# Variants of an antibody Fv against a DUF1292 protein

The target was a DUF1292 domain-containing protein from Bacillota. Its site comprised several strands, adjoining loops and one face of a helix, mixing hydrophobic and charged side chains.

Target sequence: MKKIICKYEYDTEKAVIIKKSTAGAFGDADGYEETLYQTADGKYFIYVNGGTDSAYPKEDIKRIAKDKVEAWIQEHT

Starting Fv: VH: QVQLVQSGAEVKKPGASVKVSCKASGYTFTRYPMHWVRQAPGQGLEWMGYIVLKFQATKYNEKFKGKATMTSDTSASTAYMELSSLRSDDTAVYYCARLQEGTDAMAYWGQGTTVTVSS VL: DIVMTQSPSTLSASVGDRVTITCKASQSISNYLAWYQQKPGKAPKLLISDASTLQSGVPSRFSGSGSGTEFTLTISSLQPDDFATYFCQQYDDPPTTFGQGTKLEIK

Folding the sequences together gives this model.
């Protein structure tokens, strides 16, 4: 998935997975996934995707500030 | 102020391995990934991959999977690239590089490490 | 992989000449293109990012243009320091790839 935010293109194919987190079972309408990535130039983002009744009914990319990354990892471990 | 200083030239025999180092200074080492690029004699540049230094996570160009292994020592601000099972066609100059923030252009380069593989 | 094709492979020119080097991508890469200068025994030096953005400390006689599949690097008045090899790089789709190079020689 690619998305441009503030003149920068975030791309799950170019970036490296740091931490993947899932909620619910695969295929459930309320199940979803969140994946933390780091970009090739050192930025962070979260890819989200889930069922129609989930917190993320459509796939998306959301930025995350560098100083929030470790807290995010701890919350999803 | 950003500097990338690489280890010296290496001469190896086929079947050996080599580990190239890249020491960074002038910035927070773990904030930016380290990229590796090779240049065979008389040829262009080939991107080999990068390592996320804080988390030791890697992305390889498929061409170099199984040949190259990227690691780091964050306490020494040093990235490493190991080449295994060396062949004569691994003879090249190997560069470490850091990207410009905001683009995937390579703004900072090490001086290069010449690896020569000969019988 | 996206193939980057540079032309010409070698270019002979004199001090003061206007020089143009072309890079063509095998598919659209938007503006995700960089230009580099490399002298013998030295690492590449970034000149231009995002097709047209001149890097700090690079002389204003260097300029880049283009989008999509065709890009140009122009040197408006060639200086002795400009005799080198020039490479383009695409960074739209992985793996990032480089052109084969254009050697700029003194005539």

All structures and outcomes here were computed predictions, not laboratory measurements. Numbering runs sequentially along each chain, and all mutations were in the antibody.

## Heavy-chain p.Thr103His

Heavy-chain Thr103, in CDR-H3, only grazed target Tyr8 and Asp41. With histidine, predicted binding was weaker than for the starting design, which remained the incumbent (the best so far). No reliable pose emerged, though the ring may have been too bulky.

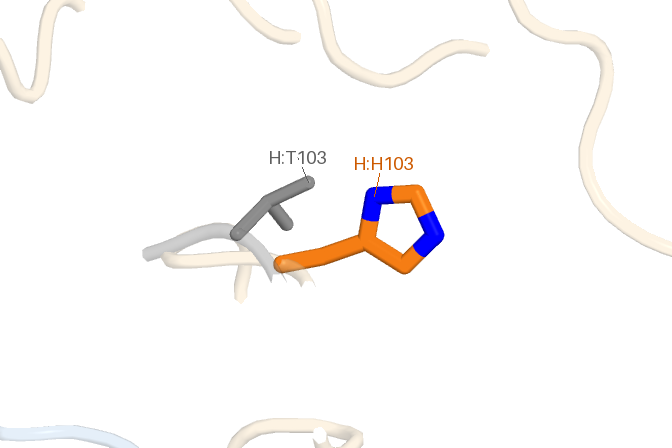
Heavy-chain p.Thr103His is shown with the old side chain gray and the new orange, with no target residue (blue in other close-ups) near enough to draw. Only one of the repeated predictions is pictured each time, with dashes for its possible hydrogen bonds; some don't hold up in repeat predictions, and the text doesn't count them.

## Heavy-chain p.Pro33Met

In CDR-H1, heavy-chain Pro33 rested against target Ala40, Asp41 and Gly42. Methionine made predicted binding much weaker. The complex could not be modelled confidently; a long, flexible side chain probably suited this turn less than a compact ring.

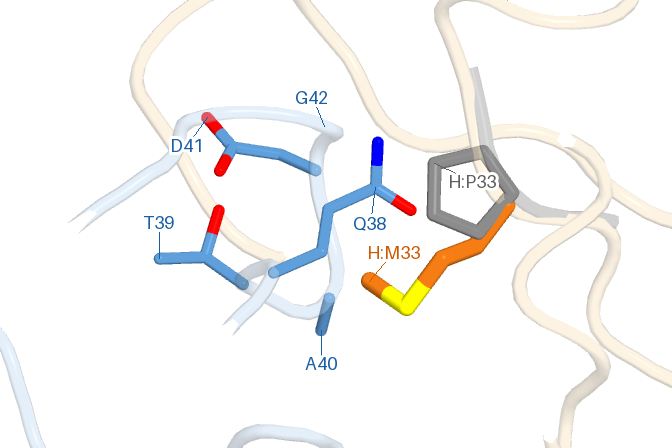
Heavy-chain p.Pro33Met is overlaid on the earlier pose beside target Gln38 through Gly42.

## Heavy-chain p.Gly102His

The backbone of heavy-chain Gly102, in CDR-H3, hydrogen-bonded to target Asp41. Predicted binding became far weaker. No dependable pose resulted, but a side chain plausibly obstructed this close approach.

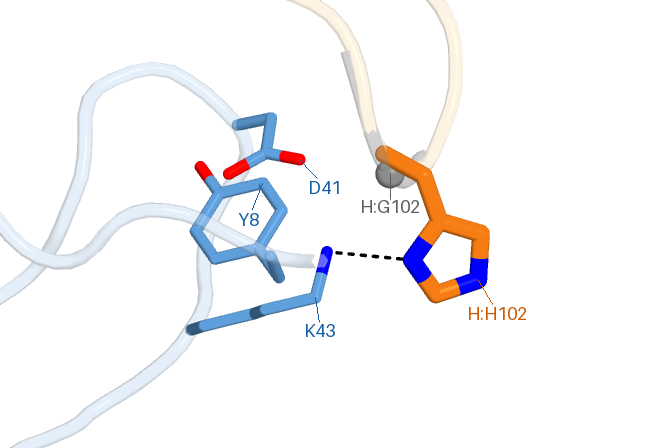
Heavy-chain p.Gly102His appears with target Tyr8, Asp41 and Lys43.

## Heavy-chain p.Arg31Asp + p.Thr103Ser + light-chain p.Pro94Phe

Heavy-chain Arg31 (CDR-H1) lay against the similarly positive target Lys66, and heavy-chain Thr103 brushed target Tyr8 and Asp41. Light-chain Pro94 (CDR-L3) contacted target Glu13 and Lys14. This variant had stronger predicted binding and became the incumbent.

The aspartate formed a salt bridge with target Lys66, the serine remained peripheral, and the phenylalanine met target Lys14 and Ala40. Elsewhere, heavy-chain Phe55 lost contact with target Val69, and light-chain Asp92 lost its bridge to target Lys2. Turning repulsion into attraction probably helped, although no mutation was tested alone.

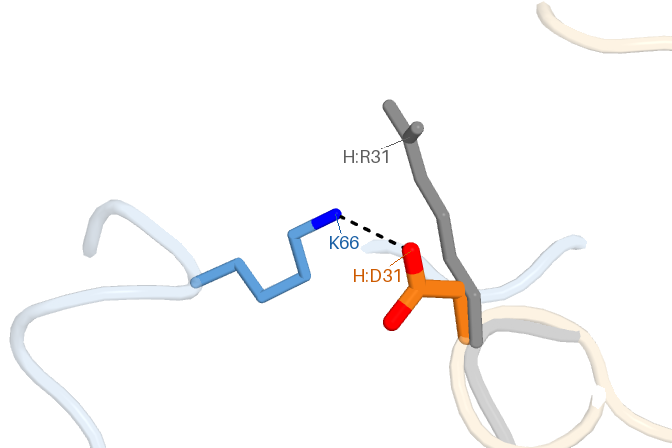
Heavy-chain p.Arg31Asp is drawn beside target Lys66.

## Heavy-chain p.Tyr32Arg + p.Lys59Gln + p.Glu101Tyr

Heavy-chain Lys59 (CDR-H2) hydrogen-bonded to the target Glu13 backbone and lay along target Lys14 and Val16. Heavy-chain Tyr32 and Glu101 skimmed target Asp41, the glutamate also reaching target Lys43. Together, the mutations left predicted binding much weaker. Losing the lysine's contacts may have mattered, but without a trustworthy pose the cause stayed unresolved.

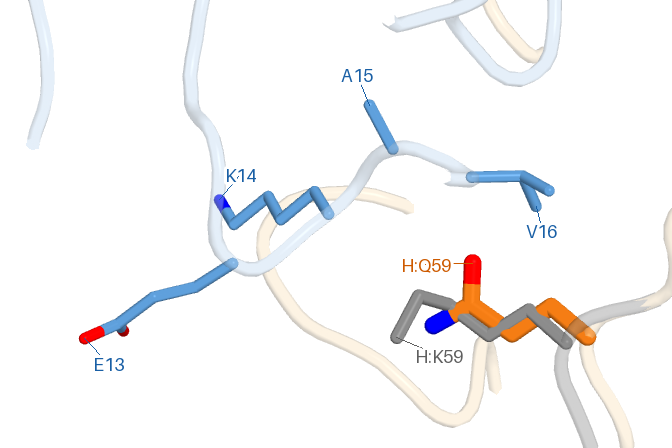
Heavy-chain p.Lys59Gln appears with target Glu13 through Val16.

## Heavy-chain p.Tyr32His + p.Ala57Val

Heavy-chain Tyr32 scarcely reached target Asp41, while heavy-chain Ala57 (CDR-H2) bordered target Val16, Ile17 and Ile18. Predicted binding was stronger, and both mutations entered the incumbent.

The histidine stayed marginal, whereas the valine settled against target Val16, its branched side chain plausibly covering more of this hydrophobic strand. Light-chain Asp93 also came near the like-charged target Glu13.

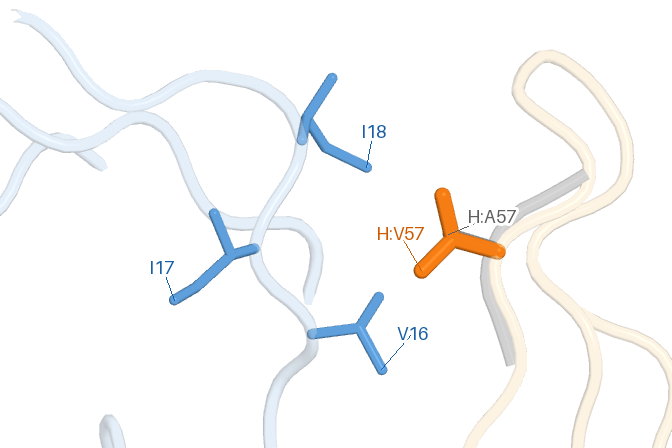
Heavy-chain p.Ala57Val faces target Val16, Ile17 and Ile18.

## Heavy-chain p.Asp31Arg + p.Val57Thr + light-chain p.Phe94Tyr

Heavy-chain Asp31 paired with target Lys66, heavy-chain Val57 touched target Val16, and light-chain Phe94 met target Lys14 and Ala40. Far weaker predicted binding followed, with no credible pose. Renewed charge repulsion and hydroxyl groups at packing positions could each have contributed.

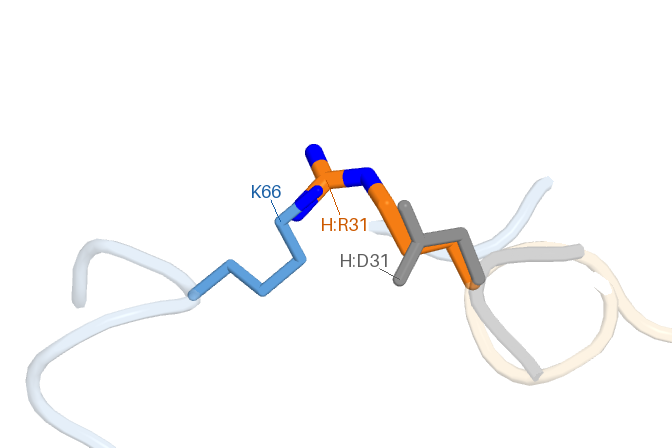
Heavy-chain p.Asp31Arg is superimposed on the earlier pose near target Lys66.

## Heavy-chain p.Val57Ala

This variant shortened heavy-chain Val57, which leaned on target Val16. The reversion weakened predicted binding. Alanine still touched that residue, so valine's advantage, isolated here, probably lay in fuller hydrophobic packing.

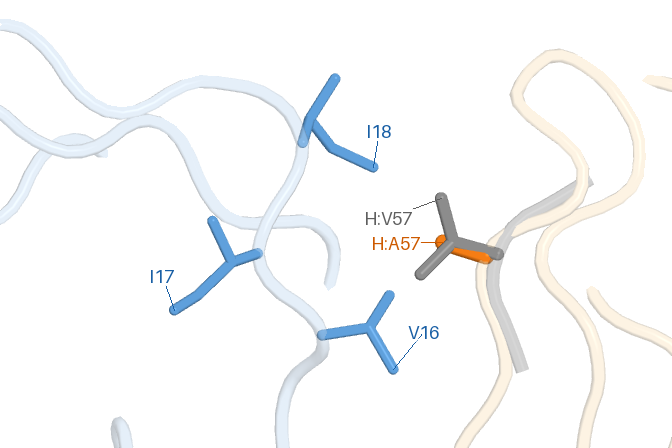
Heavy-chain p.Val57Ala is shown against target Val16, Ile17 and Ile18.

## Heavy-chain p.Lys54Leu + p.Val57Ala + p.Ala105Thr

Heavy-chain Lys54 (CDR-H2) formed a salt bridge with target Glu70, heavy-chain Val57 contacted target Val16, and heavy-chain Ala105 (CDR-H3) had no consistent partner. Predicted binding was essentially unchanged, so the incumbent stayed.

The leucine merely brushed target Tyr44, the alanine grazed target Val16 and Ile17, and the threonine found no steady contact. Light-chain Phe94 lost target Ala40, but heavy-chain His35 gained packing there, and light-chain Asp92 and Asp93 engaged target Lys2. These gains may have offset the losses.

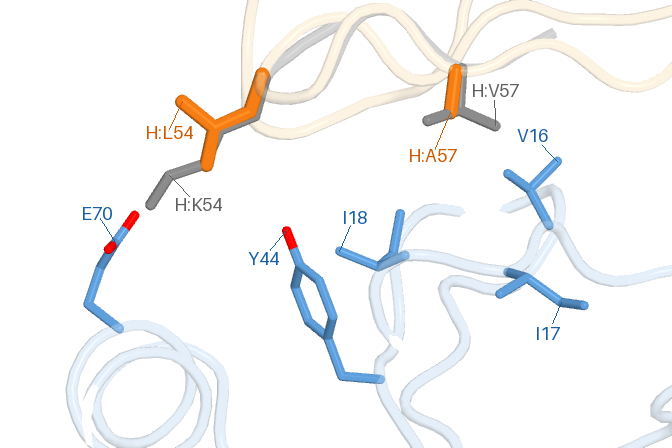
Heavy-chain p.Lys54Leu + p.Val57Ala appear with target Val16, Ile17, Ile18, Tyr44 and Glu70.

## Heavy-chain p.His35Trp + p.Val52Ser + light-chain p.Asp92Trp

Heavy-chain His35 (CDR-H1) hydrogen-bonded to the target Ala40 backbone, and heavy-chain Val52 (CDR-H2) touched target Val16 and Gln38. Light-chain Asp92 (CDR-L3) sat near the acidic target Glu9. The incumbent was retained, as predicted binding hardly changed.

Heavy-chain Trp35 kept the hydrogen bond and added packing on target Ala40, while the serine hydrogen-bonded to target Gln38. Light-chain Trp92 lay against target Lys2 and made a backbone hydrogen bond with it. Heavy-chain Asp104, however, lost its bond to target Tyr8 and approached target Glu9. Gains and losses apparently balanced.

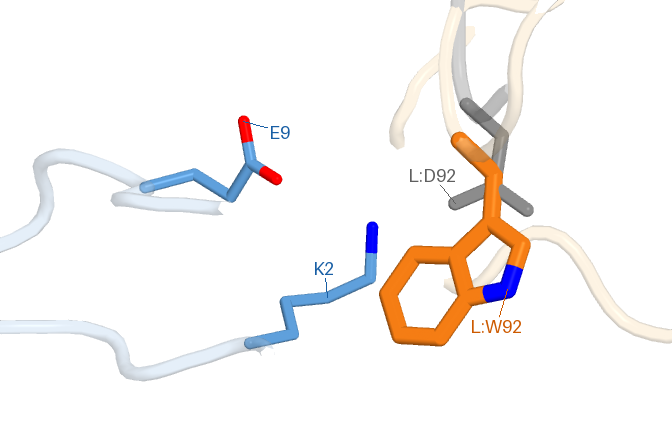
Light-chain p.Asp92Trp is drawn with target Lys2 and Glu9.

## Heavy-chain p.Val57Ala + p.Gln100Ser

Heavy-chain Val57 rested on target Val16, and heavy-chain Gln100 (CDR-H3) lightly touched target Asp41. This pair gave weaker predicted binding. Both replacements kept the same partners, and the smaller alanine, already unfavorable alone, may have been explanation enough.

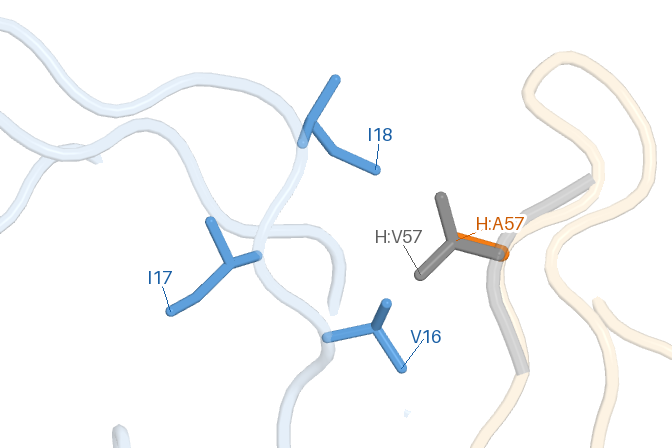
Heavy-chain p.Val57Ala lies beside target Val16, Ile17 and Ile18.

## Heavy-chain p.Pro33Thr

Heavy-chain Pro33 fitted against target Ala40, Asp41 and Gly42. With threonine, predicted binding was much weaker. The new residue touched target Ala40 and hydrogen-bonded to its backbone but lost the rest of the turn, while heavy-chain Tyr50 lost its bond to the target Val16 backbone. An added hydrogen bond seemingly could not replace proline's shape and rigidity.

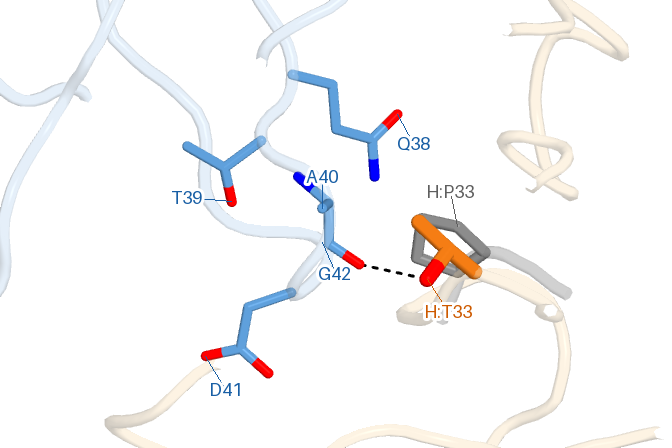
Heavy-chain p.Pro33Thr appears with target Gln38 through Gly42.

## Heavy-chain p.His32Tyr + p.Gly102Thr + light-chain p.Phe94Asp

Heavy-chain His32 grazed target Asp41, to which the heavy-chain Gly102 backbone hydrogen-bonded. Light-chain Phe94 contacted target Lys14 and Ala40. Predicted binding weakened sharply, and the pose was uncertain. Replacing the glycine was again a likely cause, though exchanging an aromatic ring for a charge may also have hurt.

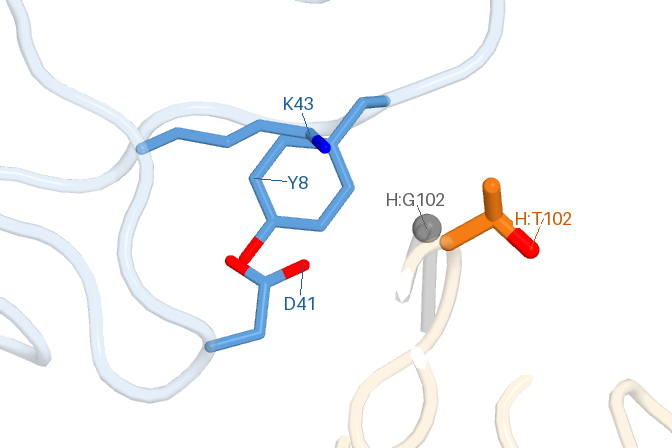
Heavy-chain p.Gly102Thr is overlaid on the earlier pose near target Tyr8, Asp41 and Lys43.

## Light-chain p.Asp93Ser

In CDR-L3, light-chain Asp93 held its negative charge near target Glu13. Serine strengthened predicted binding and was carried into the incumbent. It made only glancing contact with target Lys2 and Lys14, suggesting that the benefit came from relieving repulsion.

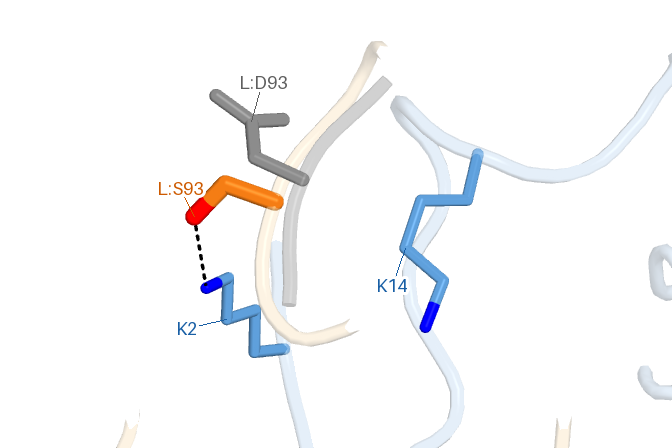
Light-chain p.Asp93Ser is shown with target Lys2 and Lys14.

## Heavy-chain p.Asp31Tyr + p.Thr58Leu

Heavy-chain Asp31 formed its salt bridge with target Lys66, while heavy-chain Thr58 (CDR-H2) just reached target Val16. Predicted binding was weaker than the incumbent's. The tyrosine kept the packing without the charge pairing, and the leucine remained peripheral, making the lost bridge the likelier cause.

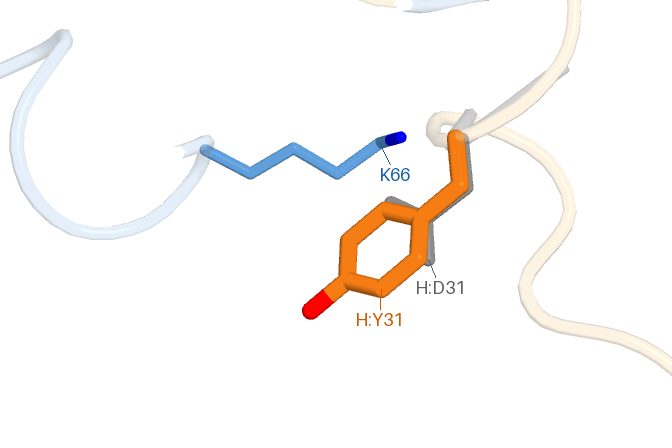
Heavy-chain p.Asp31Tyr sits beside target Lys66.

## The final incumbent and the target's preferences

The best variant carried heavy-chain p.Arg31Asp + p.Tyr32His + p.Ala57Val + p.Thr103Ser and light-chain p.Asp93Ser + p.Pro94Phe. Its predicted binding was far stronger than the starting design's, with moderate confidence in the modelled interface.

Final Fv: VH: QVQLVQSGAEVKKPGASVKVSCKASGYTFTDHPMHWVRQAPGQGLEWMGYIVLKFQVTKYNEKFKGKATMTSDTSASTAYMELSSLRSDDTAVYYCARLQEGSDAMAYWGQGTTVTVSS VL: DIVMTQSPSTLSASVGDRVTITCKASQSISNYLAWYQQKPGKAPKLLISDASTLQSGVPSRFSGSGSGTEFTLTISSLQPDDFATYFCQQYDSFPTTFGQGTKLEIK

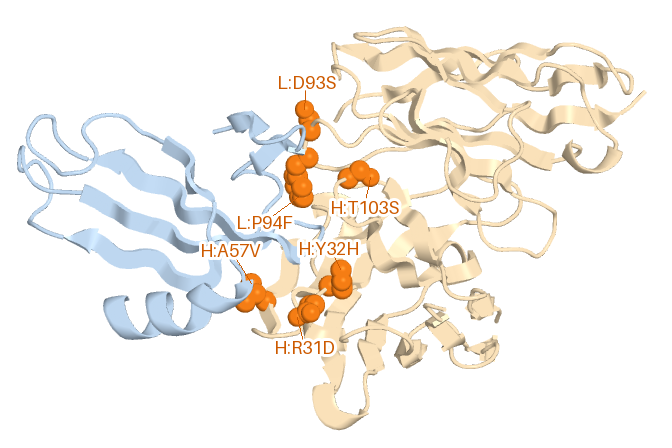
The final complex shows the target in pale blue and the antibody in pale orange, with mutated side chains as orange spheres.

The predictions favored a close fit around target Ala40 and Asp41, supplied by heavy-chain Pro33 and Gly102 alongside His35 and Leu99. They also favored hydrophobic cover for target Val16 and Ile18, where heavy-chain Val57 outperformed alanine and joined heavy-chain Tyr50, Val52 and Phe55. Target Lys14 was held by heavy-chain Lys59 and Asp104 and the aromatic light-chain Phe94, although their separate contributions were untested.

Among the charged contacts, the preferred designs placed an acid at heavy-chain position 31, opposite target Lys66, and a small neutral residue at light-chain position 93. The predictions argued against replacing heavy-chain Pro33 or Gly102, shrinking heavy-chain Val57, putting histidine at heavy-chain position 103, or facing target Lys66 and Glu13 with like charges.